The target was a DUF3558 domain-containing protein from Rhodococcus triatomae. Its site was a face of beta strands bordered by helices and loops, with hydrophobic and small polar residues along the strands and charged residues scattered around them.

Target sequence: MRAWGIVASTCAAVLVSGCSAGGQEGNSPFASPSSTSEIRKPRLTDLSARPDVIFDPCMDIPDDALRAAGLEPSTRSFEDVSSSDRTFLICAYRPGPRGMYVNIGSSNSTYDEYVAKESESELHEYDIDGRRAVTKHVGSRGGNCILTVETSYGTLGVTRDLFDSELPREQSCDGIDDMARIFLSHLPEGA

Starting binder, a 122-residue nanobody: QVQLVESGGGSVQAGGSLRLSCAASGSNFSFKSMGWYRQAPGKQRELVAAINFDGITDYADFVKGRFTISRDNAKNTVYLQMNSLKPEDTAVYYCKATRPVLFGLDELLEYWGQGTQVTVSS

Here is the predicted structure of the unmutated complex.
């Protein structure tokens, strides 16, 4: 059993907040104003020099976009993962009654890092709306599909896992591009 | 951290019954599958029964209707009701639970209990 070995770690790490000097301008300097504009902090961060994960799949996808993707917003579940060197903001949704599990992940792990890690996996690389994209399956048992798409800060992932083992495994990727296009349309500009 | 704890094992005469329980703790997610495997001395570990989140079951052929698997999703607990036990059912019984695939985790994660002994005397 091999995994990233990632344990969810809260922001208790000694991290100098970038909100004061750097990184600007996650906060709009023209702010039409939220006068009590909260300093928006990512739900998780890491200790690396990587970009912050600027898209939050649990908070930044409107309900009507979730429904257009076939997901029910009330099934939202936060399943974030981080480590000292990278962050995954992950949101799970249950799109219907047949036990299909969908998660949307946003990460500062890069597309090239993902592909290099998977060098012996069967990968199908292609293009979605001008972005590099790749699908793969995990394990031999049944229908899952992981789509990974390049972003400016790292990667956006969409995962479908069919809980019902009697469904054809080849159907696990059906429609995943269309789901991803919906989510990609909600990235911040330039992402 | 996820832990699986089995209970309900023990010794029984042939024809008797036992009910195994396995409770999972330390997860904030639903398990895709939970189930029971067994291993008799000198044999490979083998599936006994599995149950998915939606209640669909899979039984090994040797069960032949004698065992019933169920789960309580609210308690993250799986049960195996074992009736009409035979000496050949003597084994260590292991609980297994599988989480769904998650972006950033590129293999299915499986969790195993430590096992509980079932002994059926003739």
């Amino acid at each position: 059993m091999r995994a990233w070995g990632i344990v969810a770690s809260t922001c208790a790490a000694v991290l100098v907040s970038g909100c004061s000097a750097g990184g600007q301008e996650g906060n709009s300097p023209f702010a039409s104003p939220s006068s009590t504009s909260e300093i928006r902090k990512p739900r998780l961060t890491d200790l690396s020099a990587r970009p912050d994960v600027i898209f939050d799949p649990c908070m930044d996808i409107p309900d009507d976009a979730l429904r257009a993707a076939g997901l029910e917003p009330s099934t939202r579940s936060f399943e974030d993962v981080s480590s000292s060197d990278r962050t995954f903001l992950i949101c799970a949704y249950r799109p219907g009654p047949r036990g299909m599990y969908v998660n949307i992940g946003s990460s500062n792990s890069t597309y090239d890092e993902y592909v290099a890690k998977e060098s012996e996996s069967e990968l199908h690389e292609y293009d979605i709306d001008g972005r590099r994209a790749v699908t793969k399956h995990v394990g031999s048992r049944g229908g899952n599909c992981i789509l990974t798409v390049e972003t400016s800060y790292g990667t956006l992932g969409v995962t479908r896992d069919l809980f019902d083992s009697e469904l054809p495994r080849e159907q696990s990727c059906d429609g995943i591009d269309d789901m991803a296009r919906i989510f990609l349309s909600h990235l911040p500009e330039g992402a | 951290q996820v832990q699986l704890v089995e209970s309900g094992g023990g010794s029984v005469q042939a024809g008797g019954s036992l009910r195994l329980s396995c409770a999972a703790s330390g997860s904030n997610f639903s398990f895709k599958s939970m189930g029971w495997y067994r291993q008799a001395p000198g044999k490979q570990r083998e599936l006994v029964a599995a149950i998915n989140f939606d209640g669909i079951t899979d039984y090994a052929d040797f069960v032949k209707g004698r065992f019933t698997i169920s789960r309580d999703n609210a308690k993250n607990t799986v049960y195996l009701q074992m009736n009409s036990l035979k000496p050949e059912d003597t084994a260590v019984y292991y609980c297994k639970a599988t989480r769904p695939v998650l972006f950033g985790l590129d293999e299915l994660l499986e969790y195993w209990g430590q096992g509980t002994q079932v002994t059926v005397s003739s």

Residues were numbered sequentially along each chain, not by an antibody scheme. All structures and binding effects were computed rather than measured, and could be mistaken.

The starting binder relied mostly on CDR3, which laid V101, L102 and F103 across the target's strands, flanked by salt bridges from binder R99 and D106. This design was the first lead.

The first candidate, E to D at position 107, was predicted to be equivalent to the current lead. This CDR3 glutamate only grazed target V138, and the shorter aspartate made no lasting contact. With the charge kept, there was apparently little to lose, and the lead stayed unchanged.

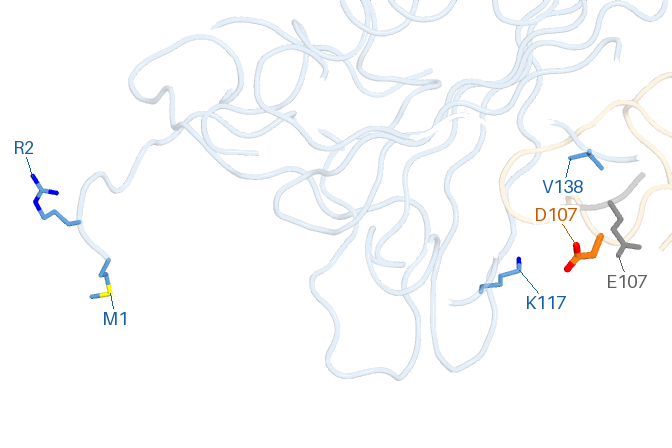
E to D at position 107 with target K117 and V138, showing the old side chain in gray, the new one in orange and target residues in blue. Throughout, dashed lines are the polar contacts of just the one model drawn; the description keeps to bonds found in a majority of the models.

As for I to L at position 56, R to H at 99 and E to D at 107, the binder ended up with far worse predicted binding and could not be placed reliably on the target. Binder I56, in CDR2, had no stable contact, and D107 had been neutral alone. That pointed to R99 in CDR3, whose salt bridge to target E79 a shorter, mostly uncharged histidine would struggle to keep.

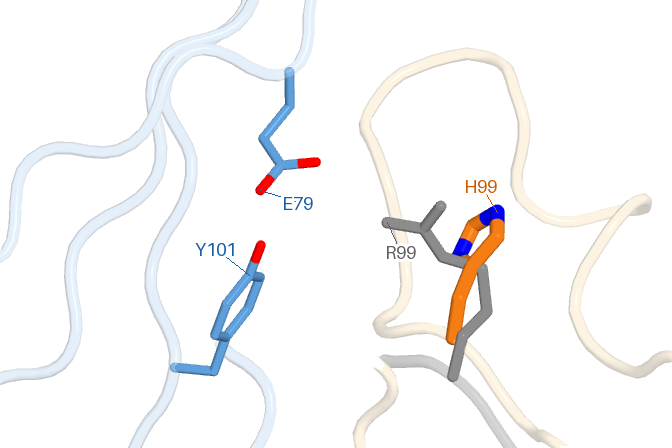
R to H at position 99, with target E79 and Y101.

Against the current lead, K to R at position 32 likely won on predicted binding, and it was carried forward. In CDR1, the lysine had packed against target D161 and F163 and formed a salt bridge with D161. Arginine kept the bridge, while binder N52 gained a hydrogen bond to target S165. Its broad guanidinium group may have met the carboxylate in a geometry that let CDR2 settle.

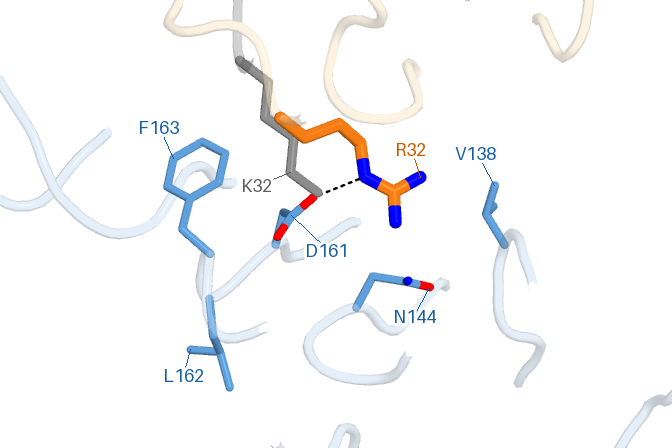
K to R at position 32, with target N144, D161 and F163.

With the current lead as the baseline, N to A at position 28, R to S at 99 and F to R at 103 greatly lowered predicted affinity. No dependable pose emerged. Binder N28 had hydrogen-bonded to target S77, and R99 had held target E79 and Y101. Binder F103 had lain against target F88, G105, T148 and G157, an uncharged patch probably ill suited to arginine. Any of these changes could have contributed.

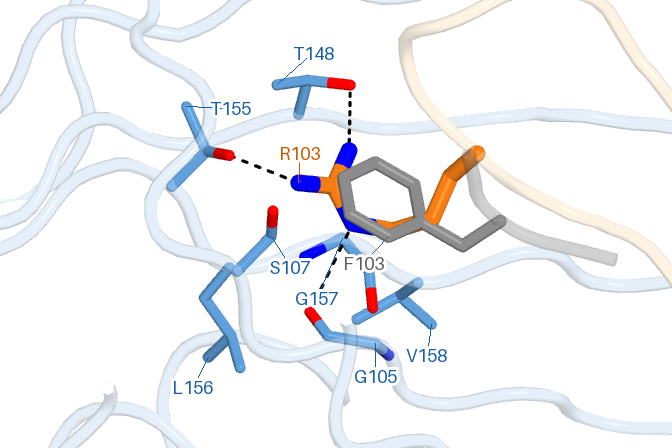
F to R at position 103, with target G105, T148 and G157.

Binding was next modelled for R to T at position 32, D to F at 54 and I to Q at 56, and the result was a large loss relative to the current lead. Threonine only brushed target R141 and D161, giving up the salt bridge. In CDR2, phenylalanine packed along target F163, D164 and S165, but the hydrogen bonds from binder D54 and N52 to S165 disappeared. Glutamine lost the isoleucine's contact with target E166. Added packing apparently could not repay these losses.

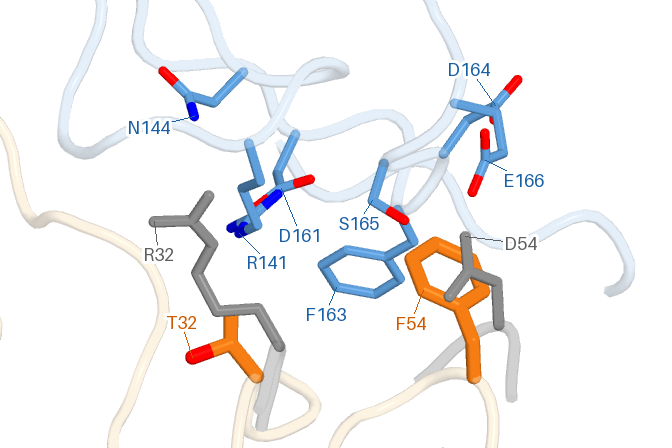
D to F at position 54 and R to T at 32, with target R141, D161, F163 and S165.

The candidate with V to P at position 101, L to I at 102 and L to F at 108 was predicted to be stronger than the current lead, and took its place. Proline kept the backbone hydrogen bond to target N103 and the packing against V138 and T159. Isoleucine retained only target I90 among the leucine's partners, while phenylalanine reached target V138 from a previously idle position. Binder D106 also gained contacts with target Y114 and I146. Proline may have stiffened CDR3 in a useful shape, though no replacement was tested alone.

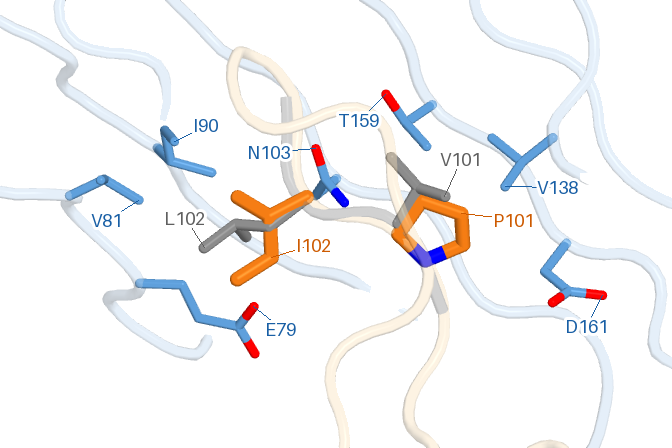
V to P at position 101 and L to I at 102, with target I90, N103, V138 and T159.

As for R to A at position 32, F to W at 53 and P to N at 101, the binder was expected to bind far worse, and its placement was uncertain. Alanine could not pair with target D161, tryptophan added bulk where binder F53 had met target R98 and F163, and asparagine put a polar group where proline had touched target V138. Their effects could not be separated.

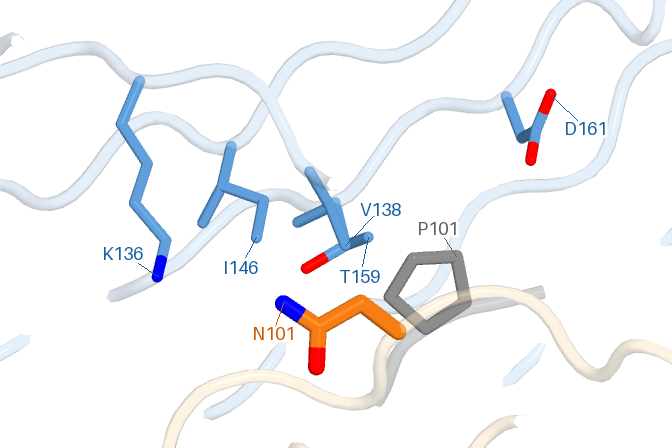
P to N at position 101, with target V138, I146 and T159.

Against the current lead, P to Y at position 100 likely lost on computed binding. This CDR3 proline had nestled against target Y101, D161 and F163. Tyrosine added a hydrogen bond to target R94 but left F163, and the binder shifted, costing CDR1 its contacts with target R94, Y101 and F163. The larger ring probably did not fit the original arrangement.

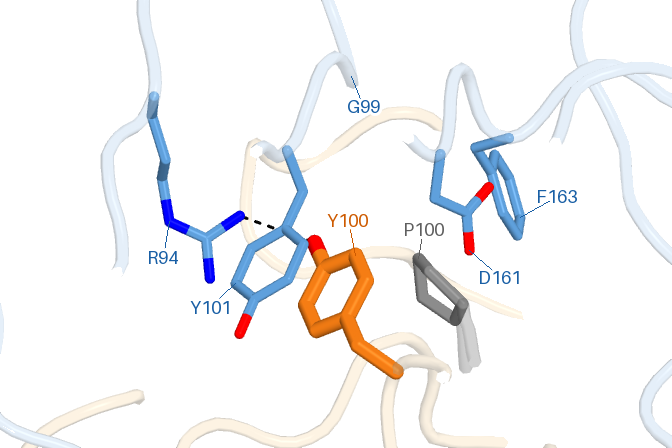
P to Y at position 100, with target R94, Y101, D161 and F163.

Taking the current lead as the baseline, D to W at position 54 kept predicted affinity about level and was not adopted. Aspartate had hydrogen-bonded to target S165 but sat near the like-charged D164. Tryptophan instead lay against target G99 and F163 and bonded to the backbone of L162, while binder N52 and I56 lost contacts. The gains and losses seemed to cancel.

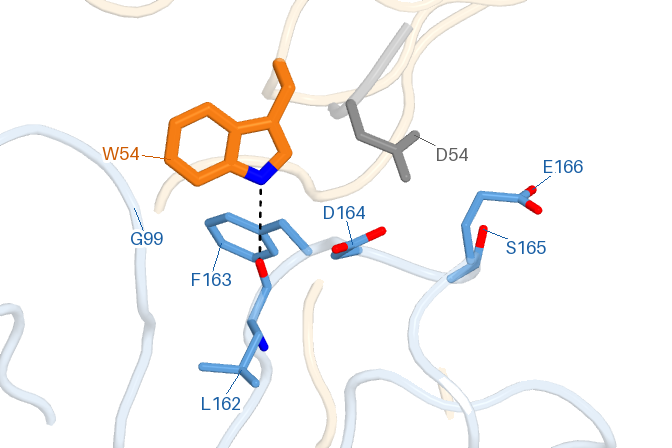
D to W at position 54, with target G99, L162, F163 and S165.

For R to M at position 32, F to Y at 103 and D to F at 106, computed binding showed a large loss relative to the current lead, with no trustworthy pose. Methionine removed the charge facing target D161, and tyrosine added a hydroxyl to the ring that had rested by target G105 and G157. Phenylalanine could not reproduce the hydrogen bond from binder D106 to target Y114. Each was a plausible cause.

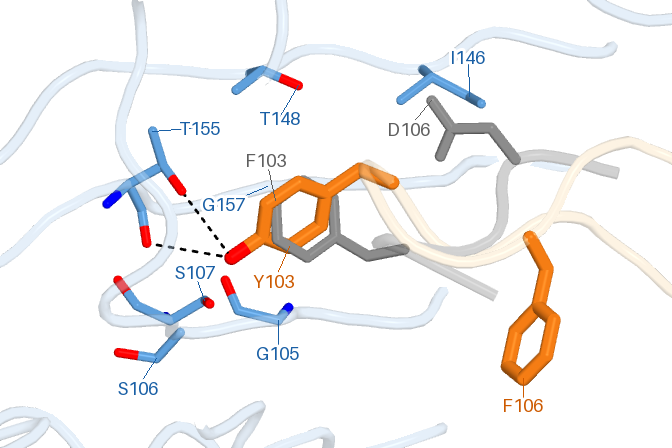
F to Y at position 103 and D to F at 106, with target G105, I146, T148 and G157.

Compared with the current lead, F to S at position 103 was predicted to be equivalent, and phenylalanine stayed. Serine traded the ring's packing for a hydrogen bond to target T148. Binder L105 moved against target F88 and binder P101 against I146, although binder D106 lost contacts. The ring was therefore dispensable in the model, perhaps because its neighbours compensated.

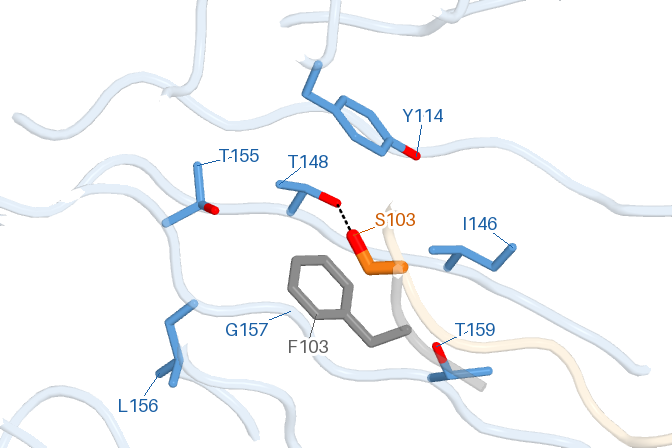
F to S at position 103, with target I146, T148 and G157.

As for S to Y at position 27, N to D at 28 and S to G at 30, the binder ended up with better predicted binding, and these CDR1 replacements joined the lead. Aspartate kept the backbone hydrogen bond to target R94 and added salt bridges to R94 and R98. Tyrosine and glycine made only glancing contacts, with the packing of binder S30 against target F163 largely gone, but binder F29 gained target S77, A92 and Y93. Charge pairing and a better seated loop were both reasonable explanations for the joint gain.

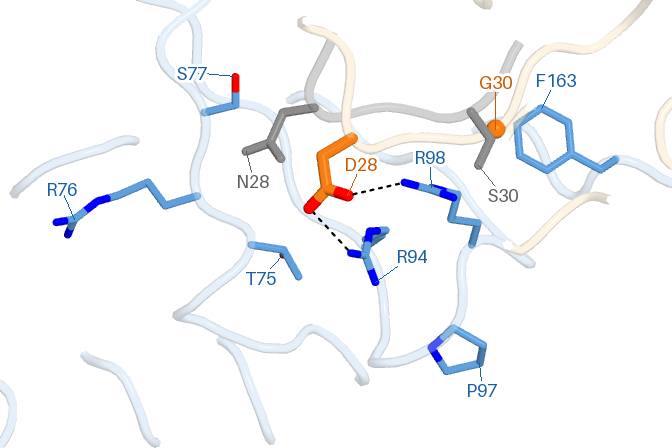
N to D at position 28 and S to G at 30, with target S77, R94, R98 and F163.

Against the current lead, R to F at position 99, F to R at 103 and F to W at 108 likely lost heavily on predicted binding. The complex could not be modelled with confidence. This candidate removed the charged partner of target E79, aimed a charge at the patch around target F88 and enlarged the ring beside target V138, so the cause remained ambiguous.

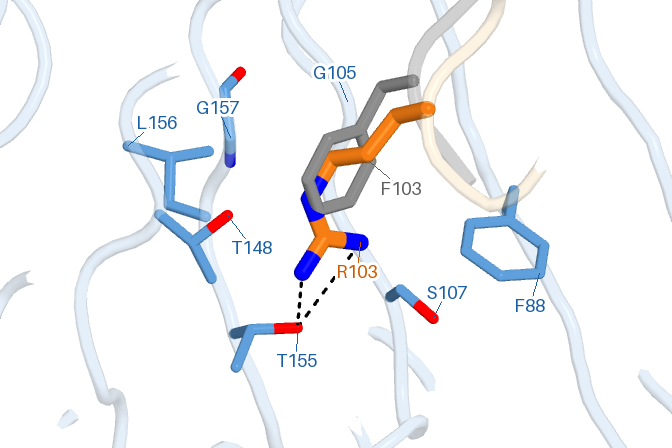
F to R at position 103, with target F88, G105, T148 and G157.

With the current lead as the baseline, D to F at position 28, R to M at 32 and F to N at 103 sharply lowered expected affinity. The new residues at 28 and 32 made no sustained contact, forfeiting the salt bridges to target R94, R98 and D161. Asparagine left the strands for target Y114, the binder shifted, and its F29 lost packing. CDR1 had probably depended on those charges to stay in place.

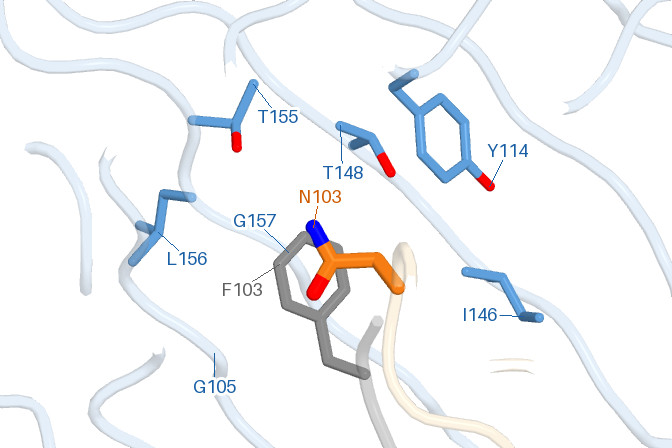
F to N at position 103, with target Y114, T148 and G157.

Binding was then computed for D to A at position 28, P to M at 100 and D to N at 106, giving a large loss relative to the current lead. Alanine let go of target R94 and R98, while methionine kept target Y101 and D161 but exchanged F163 for T159. Asparagine hydrogen-bonded to target E118 and lost the salt bridges to K117 and K136. Any relief of repulsion from E118 was seemingly outweighed by the combined losses.

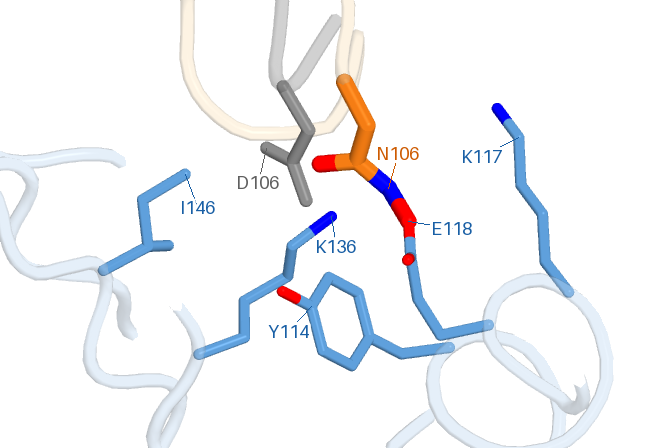
D to N at position 106, with target Y114, K117, E118 and K136.

Versus the current lead, G to K at position 30, R to T at 99 and F to E at 103 was predicted to be far weaker, and no reliable placement was found. Judging from the lead, lysine would have approached the like-charged target R98, threonine could not form a salt bridge with target E79, and glutamate would have lacked a positive partner in the patch around target G105.

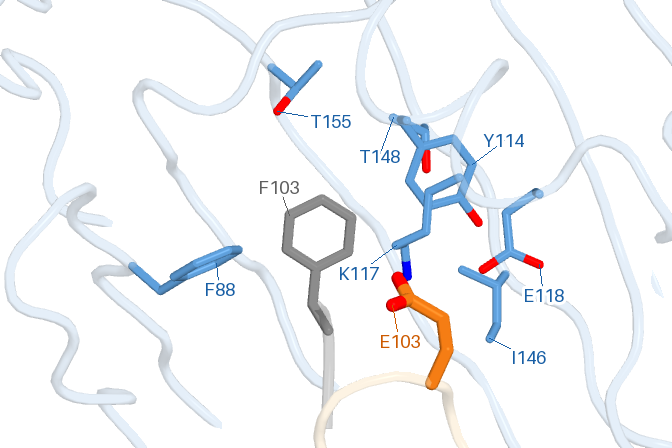
F to E at position 103, overlaid on the current lead's pose, with target F88, Y114, I146 and T148.

As for F to V at position 53, P to I at 100 and G to R at 104, the binder ended up binding far worse in the prediction. Valine lost target R98 and G99, and isoleucine lost target D161 and F163. In CDR3, arginine exchanged the glycine's backbone hydrogen bond to target K117 for packing and a salt bridge with E118. The binder shifted, however, and its D28 parted from target R94 and R98, suggesting that a local gain came at the expense of the wider fit.

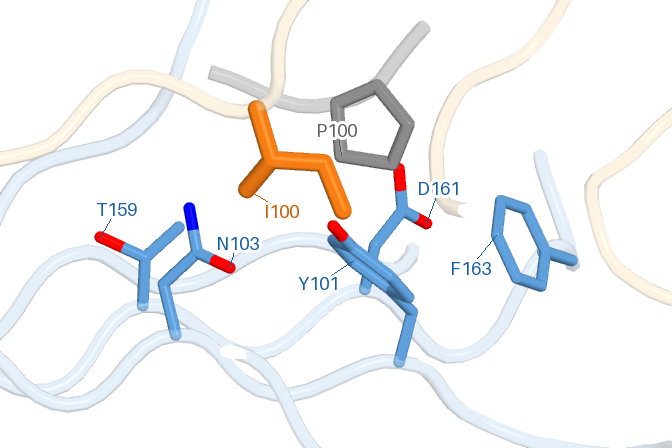
P to I at position 100, with target Y101, T159, D161 and F163.

The best design overall carried Y27, D28, G30, R32, P101, I102 and F108. It was predicted to bind far better than the starting nanobody, with a confidently modelled interface.

Final sequence: QVQLVESGGGSVQAGGSLRLSCAASGYDFGFRSMGWYRQAPGKQRELVAAINFDGITDYADFVKGRFTISRDNAKNTVYLQMNSLKPEDTAVYYCKATRPPIFGLDEFLEYWGQGTQVTVSS

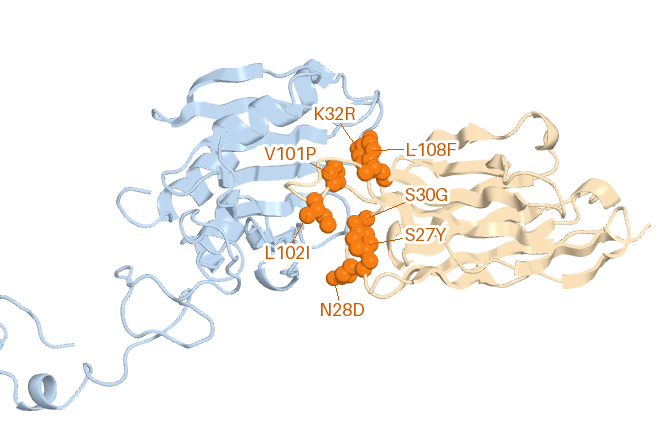
The final complex, with the target in pale blue, the binder in pale orange and side chains that differ from the start as orange spheres.

The predictions favored matched charges around a compact, mostly hydrophobic CDR3. That meant an acid at binder 28 for target R94 and R98, arginine at 32 for target D161, arginine at 99 for target E79 and Y101, and an acid at 106 for target K117 and K136. Between them, they favored prolines at binder 100 and 101 and an aliphatic side chain at 102, supported by aromatic packing from 29, 53 and 108. There was some freedom, since binder 103 accepted phenylalanine or serine, 54 aspartate or tryptophan, and 107 either acid.

The predictions disfavored a bulky ring at binder 100, removal of the paired charges, and a charge at 103. Only the first was shown by a single replacement. The others came from combined changes, and a charge at 103 was never tried without also losing binder R99.